# Fitting a minibinder to a CYTH domain

Our surface today has two parts: the edge of a β-strand, with backbone groups available for pairing, and a helix beside it that offers aromatic and aliphatic side chains. It belongs to a CYTH domain-containing protein from Gammaproteobacteria, and a 94-residue minibinder covers it. Every structure and binding outcome we discuss is a computed prediction, with no experimental measurement behind it.

Here is the target: MELERKYTFKNIPDTWSLNTALYRSINLEGKLPGFVPELDMDIQVFDYDNHLFEVIEPASKGYISFIPQTNGKVAVKQKWFEENTELRKETIHYDCELTDAEFEKKATELAQGQVKRMAPFRRKRFDVNFESLDTGNIFGVYFDICRNLDEPEKYAFSQCEVEYCRSRTMFDFQKVMEEYEVICAYVKDFLIQQGMEFEQDLFSKLDFARNTYLAQQQEGK

And here is the starting binder: LVLEIEKKKDGRFVVRIYVKDDDDDDDDDLIPIAKIRFYYGFDLYDILEYIASTVKILLGIDLDVDEVYEEAKELFDNNDDDDEDVKIVLNLDN

The two are predicted to dock like this:
Amino acid sequence: MELERKYTFKNIPDTWSLNTALYRSINLEGKLPGFVPELDMDIQVFDYDNHLFEVIEPASKGYISFIPQTNGKVAVKQKWFEENTELRKETIHYDCELTDAEFEKKATELAQGQVKRMAPFRRKRFDVNFESLDTGNIFGVYFDICRNLDEPEKYAFSQCEVEYCRSRTMFDFQKVMEEYEVICAYVKDFLIQQGMEFEQDLFSKLDFARNTYLAQQQEGK
Amino acid sequence: LVLEIEKKKDGRFVVRIYVKDDDDDDDDDLIPIAKIRFYYGFDLYDILEYIASTVKILLGIDLDVDEVYEEAKELFDNNDDDDEDVKIVLNLDN
Repeated sequence: MELERKYTFKNIPDTWSLNTALYRSINLEGKLPGFVPELDMDIQVFDYDNHLFEVIEPASKGYISFIPQTNGKVAVKQKWFEENTELRKETIHYDCELTDAEFEKKATELAQGQVKRMAPFRRKRFDVNFESLDTGNIFGVYFDICRNLDEPEKYAFSQCEVEYCRSRTMFDFQKVMEEYEVICAYVKDFLIQQGMEFEQDLFSKLDFARNTYLAQQQEGK
Repeated sequence: LVLEIEKKKDGRFVVRIYVKDDDDDDDDDLIPIAKIRFYYGFDLYDILEYIASTVKILLGIDLDVDEVYEEAKELFDNNDDDDEDVKIVLNLDN
């Protein structure tokens, strides 16, 4: 089970500075009592190309992404959306031996149906996981900036996500939801204090890739 | 300020940021500030730009990225083993 809440920025911010300022506010300034950075997982930084395929059939099921790794292999990510909820399902397989020409066939196999390739993009992601000292529940606060590979200044978006990751102890749904609302409220207030303009929505990397694809088809033709 | 930079054999970087305990003459007592894992698409200069920004925000320390890069690069070049993880330590007294 994956639970996430999204705050989509109206203007592209300095996501690294925001992430680091949030980390400082909680870890060094103690402004969210009872939460600390997760042991050995303080800050994670990702910067990768994303070749995204929308699952057309079966309809509205999500997307499959191919992410070239620095070792020449490919990570294969599959993400499924639960309709009208913050719940998501995700699987990732690292170190796959694939070339770009093989992506569509592999995506078709994983979808067990029809896929369509959307506009590729570069994703920079800055993650901090925070752990509740009371319960051992672990939440991620993630800052993303995604830019189209062909027109990176024209097609871009940035988003903050708050995610329940896991519990270090026994899972207690009520405690998870209580703490999730606490950290979401803190993050929202933090973003307001930083002068950010945003909307809480369900906007996805799939929406970005699809919208960019459609816009490029209209302009390029 | 102490930076521990680990280069994994798959090319990923892990950086640990420490400050020295003022009450201790022994380097064994380091105060951890942050650990940063860099996945995909980063070279040594890239990560040091991010680290310079991070230590500025967290600690108020201004790093000269070019100087730190040249020192780190020399240490990594002296430990050129593509089959094993390589770890270097930078003592940056500011």

The binder's third strand and the loop after it run along target residues D40 to Y48, pairing backbone to backbone with I43, V45 and D47. Its first helix lies against the target helix that carries W16, T20, Y23, R24 and L28.

All substitutions are in the binder. We compare each mutant with the template, the best design so far, which to begin with is the starting sequence.

## F38V

With F38V, the design ranks lower than the template. Binder F38 sits on the third strand and packs against target V45, which valine hardly reaches. Elsewhere, binder R37 picks up packing on target D40 and binder Y50 a hydrogen bond to target K124. Valine suits a strand, so the likely trouble is the lost nonpolar surface.

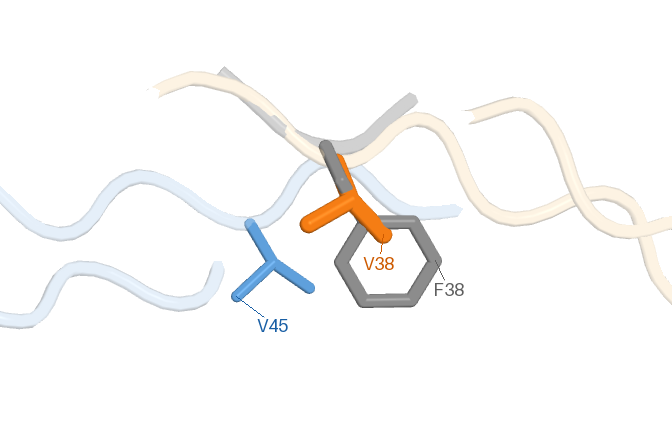
F38V near target V45, with the old side chain in gray, the new one in orange and the target's residues in blue. These views use one predicted model apiece and draw its polar contacts as dashes; the text goes by what most predictions agree on, which may be fewer bonds.

## F38R/Y40L

The F38R/Y40L mutant is far less likely to bind, by the model. Arginine at 38 only grazes target V45. In the binder's loop, Y40 lies against target F46, Y48 and Q69, and leucine keeps just Y48. Between the two, binder Y39 loses its backbone hydrogen bonds to target V45 and D47. Removing both rings seems to loosen the strand pairing, though we cannot divide the blame.

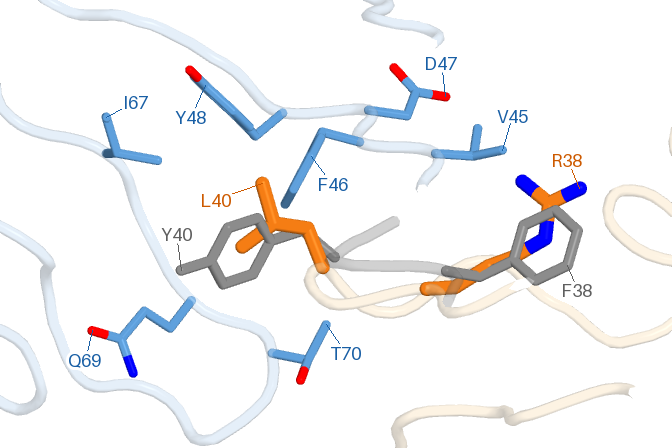
F38R/Y40L, shown with target residues including V45, F46, Y48 and Q69.

## K35E

K35E leaves the ranking about where it was. Binder K35, on the third strand, forms a salt bridge with target D40, and glutamate puts a like charge there instead. You might expect a penalty. But the residue still packs on target D42 and keeps its backbone hydrogen bonds to D42 and I43, which suggests that these matter more than its charge.

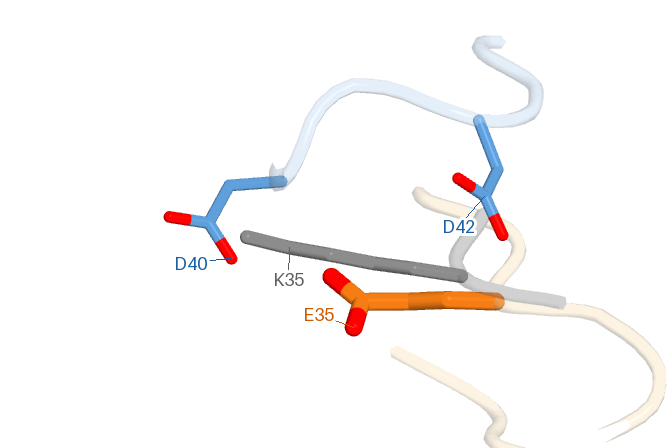
K35E beside target D40 and D42.

## Y39F

Next comes Y39F, which is about as likely to bind as the template, by the model. Without its hydroxyl, this loop residue loses the hydrogen bond to target Q44, and it also gives up packing on V45 and backbone pairing with D47. The ring still rests on Q44 and F46, and the backbone still pairs with V45. That is apparently enough, and we keep the starting sequence.

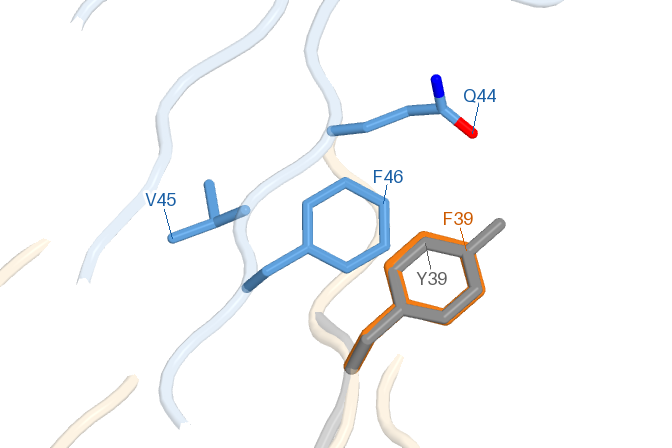
Y39F with target Q44, V45 and F46.

## I36V/F42Y

Together, I36V and F42Y rank higher. On the binder's strand, I36 touches target W16 and I43, while the shorter valine touches only I43 in this structure. In the loop, tyrosine at 42 gives up packing on target F46, stays against V45 and D47, and adds a hydrogen bond to D47.

Nearby, binder Y40 gains packing on target D47 and R122, and the backbone of binder Y39 trades its hydrogen bond to target D47 for one to Y48. The gain could come from a better-seated strand, the rearranged loop or both. This mutant becomes our template.

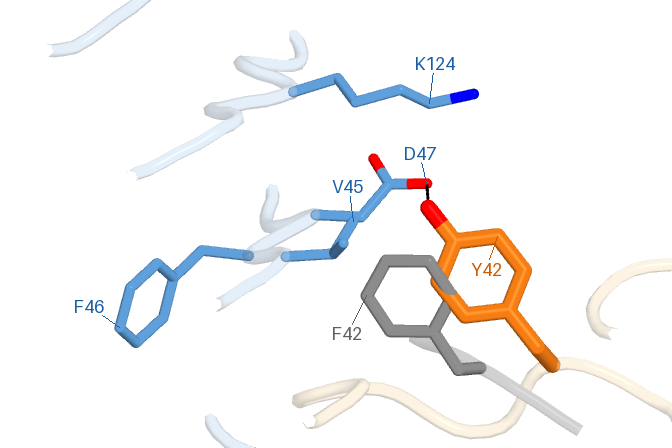
The F42Y substitution with target V45, F46, D47 and K124.

## F38V

On the new template, F38V ranks much lower. Valine again falls short of target V45, and this time the neighbours suffer too. Binder Y39 loses its packing on target V45 and its backbone bond to Y48, and binder Y40 comes away from target D47. The phenylalanine may be supporting the loop that follows it.

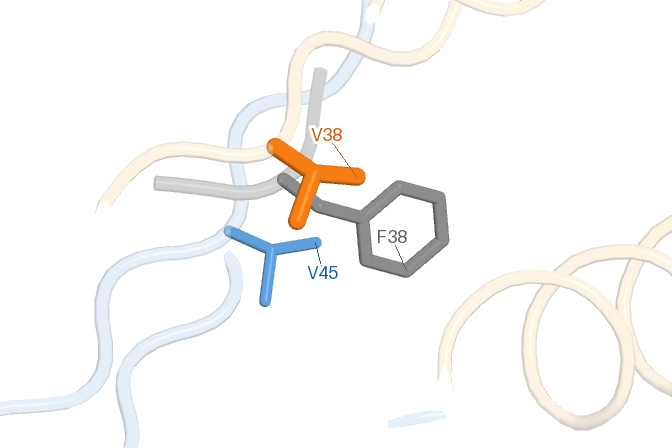
F38V and target V45.

## D10S/R37K

The model makes D10S/R37K less likely to bind. Binder D10, in a loop, just brushes target T70, and serine has no lasting contact. On the strand, lysine keeps the backbone pairing that R37 makes with target I43 and V45. The other losses fall in the loop beyond it, where binder Y39 lets go of target V45 and Y48, and binder Y40 of target R122. The contacts do not tell us which substitution is responsible.

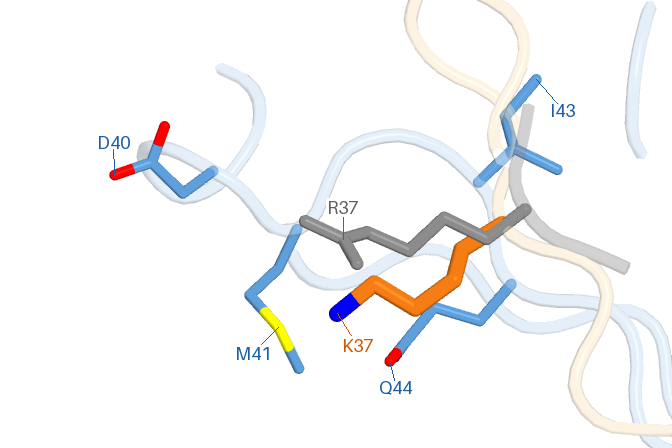
The R37K substitution among target D40, M41, I43 and Q44.

## Y40W

Y40W puts a larger ring in the loop, and the mutant ranks lower. The tyrosine packs on target D47, Y48 and R122, whereas tryptophan keeps Y48 and reaches toward Q69 and T70. Hydrogen bonds from binder Y39 to target Y48 and from binder Y42 to target D47 disappear. The indole probably needs a different seat, at the expense of its neighbours.

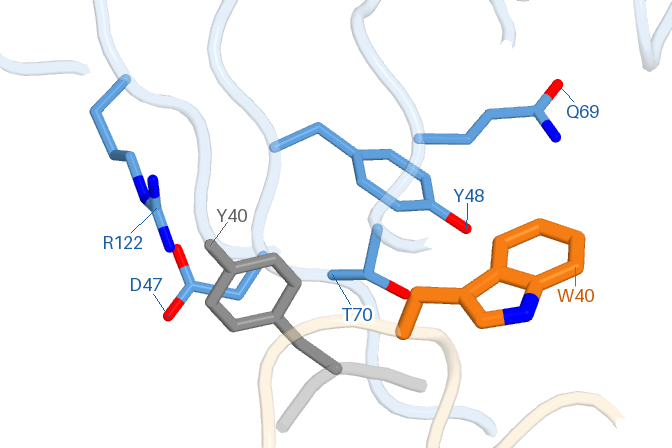
Y40W with target D47, Y48, Q69, T70 and R122.

## T54A

T54A is more likely to bind, by the model. We are now on the binder's first helix, where T54 hydrogen-bonds to target W16 and packs on T20. Alanine simply packs on W16, and one turn along, binder I57 gains contact with target A21.

Why would giving up a hydrogen bond help? A small side chain may let the helices settle together, and alanine generally favors a helix more than β-branched threonine does. We carry T54A forward, so the template is now I36V/F42Y/T54A.

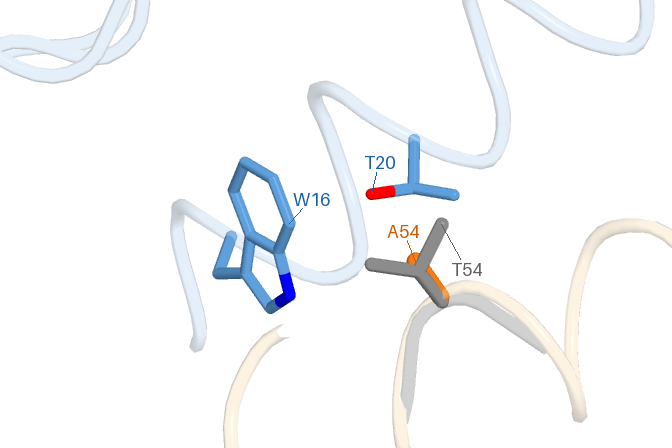
T54A facing target W16 and T20.

## F38I/I57D

For F38I/I57D, the ranking falls a long way. Isoleucine at 38 still packs on target V45. On the binder's helix, I57 covers target S17, T20 and A21, and aspartate trades that packing for a hydrogen bond to T20 while keeping the backbone bond to R24. Binder L58 loses target T20, and binder V36 loses target W16, which it touches in the current template. A charge between the helices is a plausible cost, but this pair alone cannot establish that.

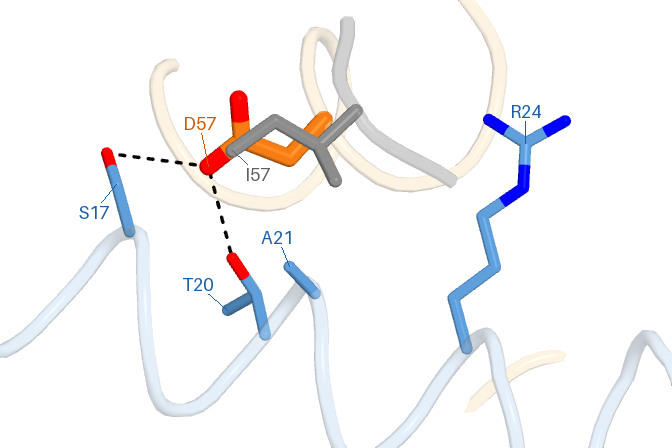
The I57D substitution with target S17, T20, A21 and R24.

## Y42F

Reverting the loop position with Y42F makes little difference to the ranking. Phenylalanine cannot hydrogen-bond to target D47, but it packs on V45 and F46 as well as D47, which may compensate. So the hydroxyl looks dispensable here. That hints at a role for I36V in the earlier gain, although we have not seen it alone. The template keeps its tyrosine.

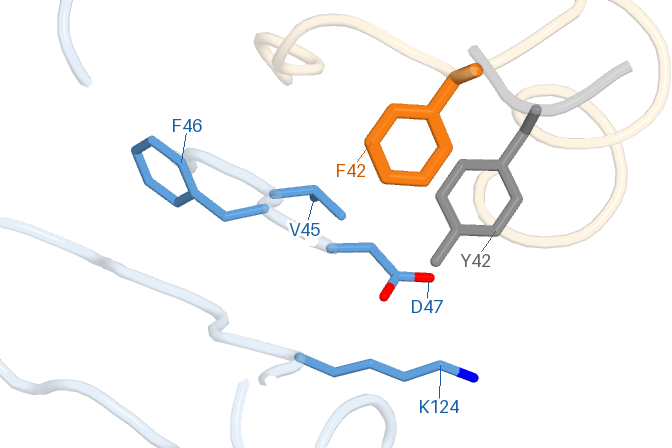
Y42F with target V45, F46, D47 and K124.

## E74K

E74K reverses a charge on the binder's second helix, and the mutant ranks level with the template. Neither glutamate nor lysine makes a sustained contact with the target, which presumably explains the indifference.

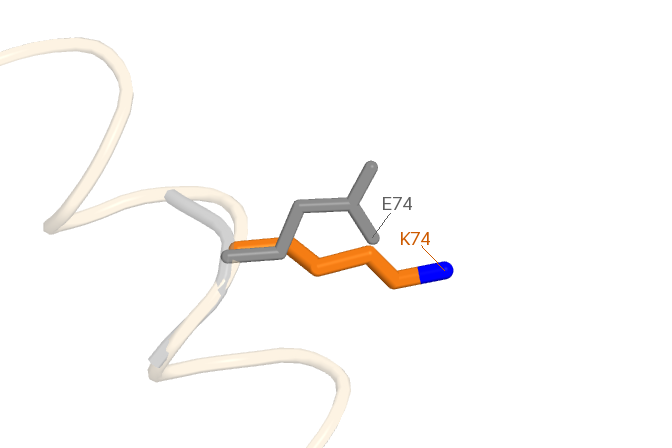
E74K, with no target residue near enough to be drawn.

## F38S

With F38S, binding becomes much less likely, by the model. Small, polar serine scarcely meets target V45, and the binder shifts on the target. Binder K35 loses the salt bridge it makes with target D42 in this template, and binder I57 leaves target A21. Effects this widespread suggest that the ring at 38 helps position the whole binder.

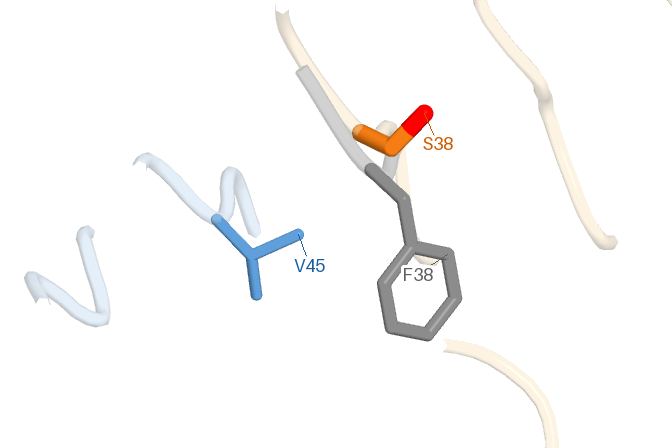
F38S near target V45.

## V36D

V36D ranks far below the template. Valine on this strand nestles against target W16 and I43, and with aspartate the model cannot place the binder with any confidence. We therefore have no new contacts to read. A reasonable inference is that a carboxylate is too costly to bury among these nonpolar groups.

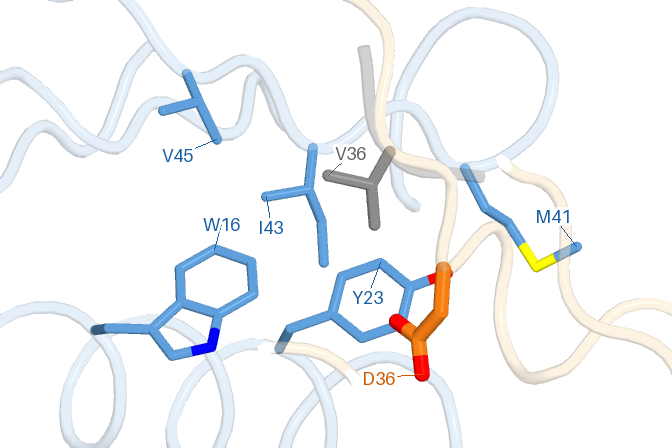
V36D laid onto the template's pose, with target W16, Y23, M41, I43 and V45.

## A54V

Back on the helix, A54V is much less likely to bind, by the model. Valine touches both target W16 and T20, where alanine touches only W16. Yet binder V36 loses W16, and binder K35 and R37 lose their salt bridges to target D42, even as new hydrogen bonds appear along the strand and loop. Valine is β-branched, like threonine, and both rank below alanine. The space seems too tight for a branch.

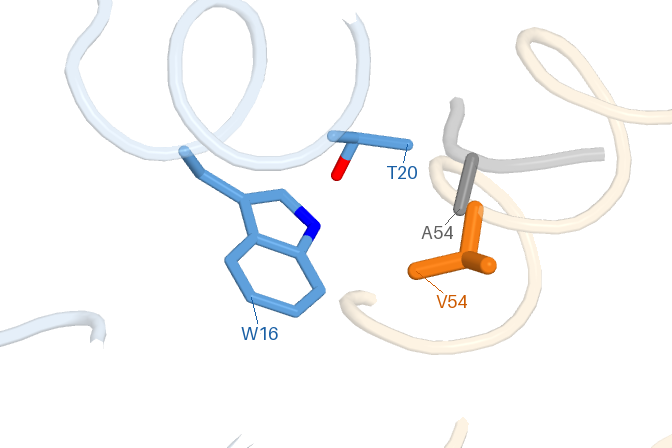
A54V facing target W16 and T20.

## F38I

On its own, F38I ranks lower. Isoleucine keeps the packing on target V45, so the contacts do not explain the drop; perhaps the ring's size and shape matter. The drop is smaller than for F38I/I57D on the same template, which points to an additional cost from the aspartate at 57.

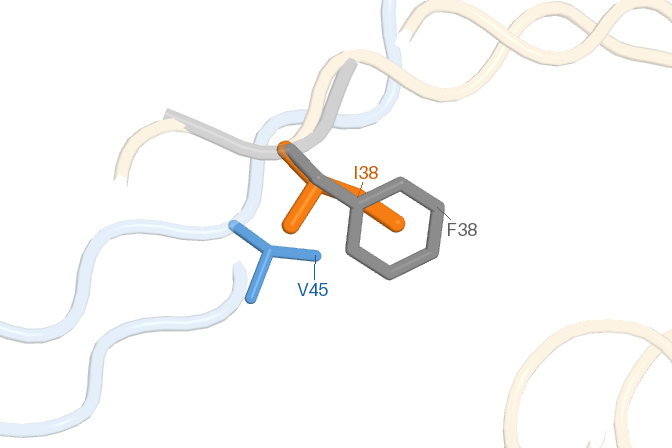
F38I against target V45.

## Y42F/D46E

The Y42F/D46E mutant is neither clearly more nor clearly less likely to bind, by the model. As before, phenylalanine exchanges the hydrogen bond to target D47 for broader packing on V45 and F46. Binder position 46, on the first helix, stays clear of the target as either acid. The result matches Y42F alone, so D46E appears neutral, and the template stands.

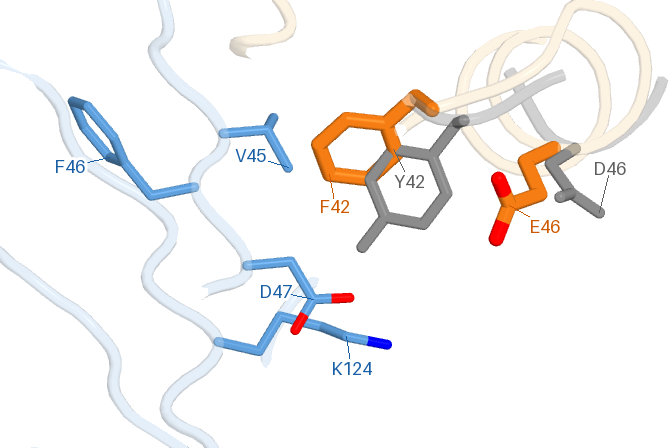
Y42F/D46E, with target V45, F46, D47 and K124.

## What this target wants from a binder

Our best design is I36V/F42Y/T54A, which ranks far higher than the start and has a confidently predicted interface.

Its sequence is: LVLEIEKKKDGRFVVRIYVKDDDDDDDDDLIPIAKVRFYYGYDLYDILEYIASAVKILLGIDLDVDEVYEEAKELFDNNDDDDEDVKIVLNLDN

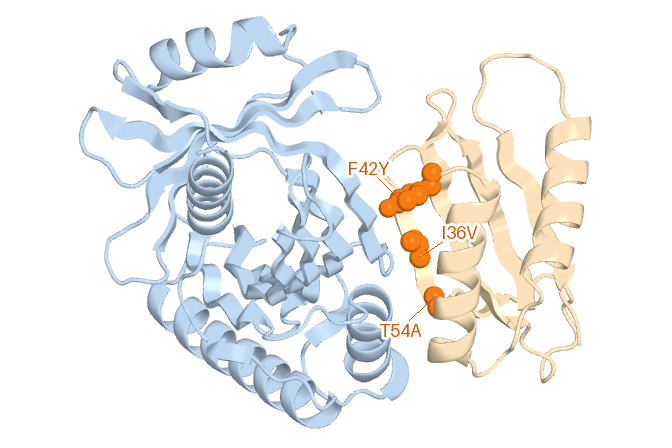
The final complex, with the target in pale blue, the binder in pale orange and the side chains that differ from the start as orange spheres.

The predictions favor a binder strand whose backbone, at positions 35, 37 and 39, pairs with target M41, I43 and V45. Along that strand they favor a compact nonpolar residue at 36, against target W16 and I43, and phenylalanine at 38, against V45. Every replacement tried at 38 ranks lower, alone or in a pair. Arginine is the safer choice at 37, though its replacement comes only with a second substitution.

In the binder's loop, they favor tyrosine at 40, against target D47, Y48 and R122. Either tyrosine or phenylalanine serves at 39 and 42. On the helix, they favor alanine at 54, facing target W16, and nonpolar packing from 57 onto S17, T20 and A21. Binder Y50 and L58 complete this face, on target W16 and F126 and on Y23 and L28 respectively, but neither is varied here.

What should you avoid? The predictions argue against aspartate at binder position 36 and probably 57, a branched side chain at 54, tryptophan at 40 and loss of the ring at 38. Charge reversal at 35 or 74 makes little difference. On this surface, the model appears to reward nonpolar side chains of the right size more than an extra side-chain hydrogen bond or salt bridge.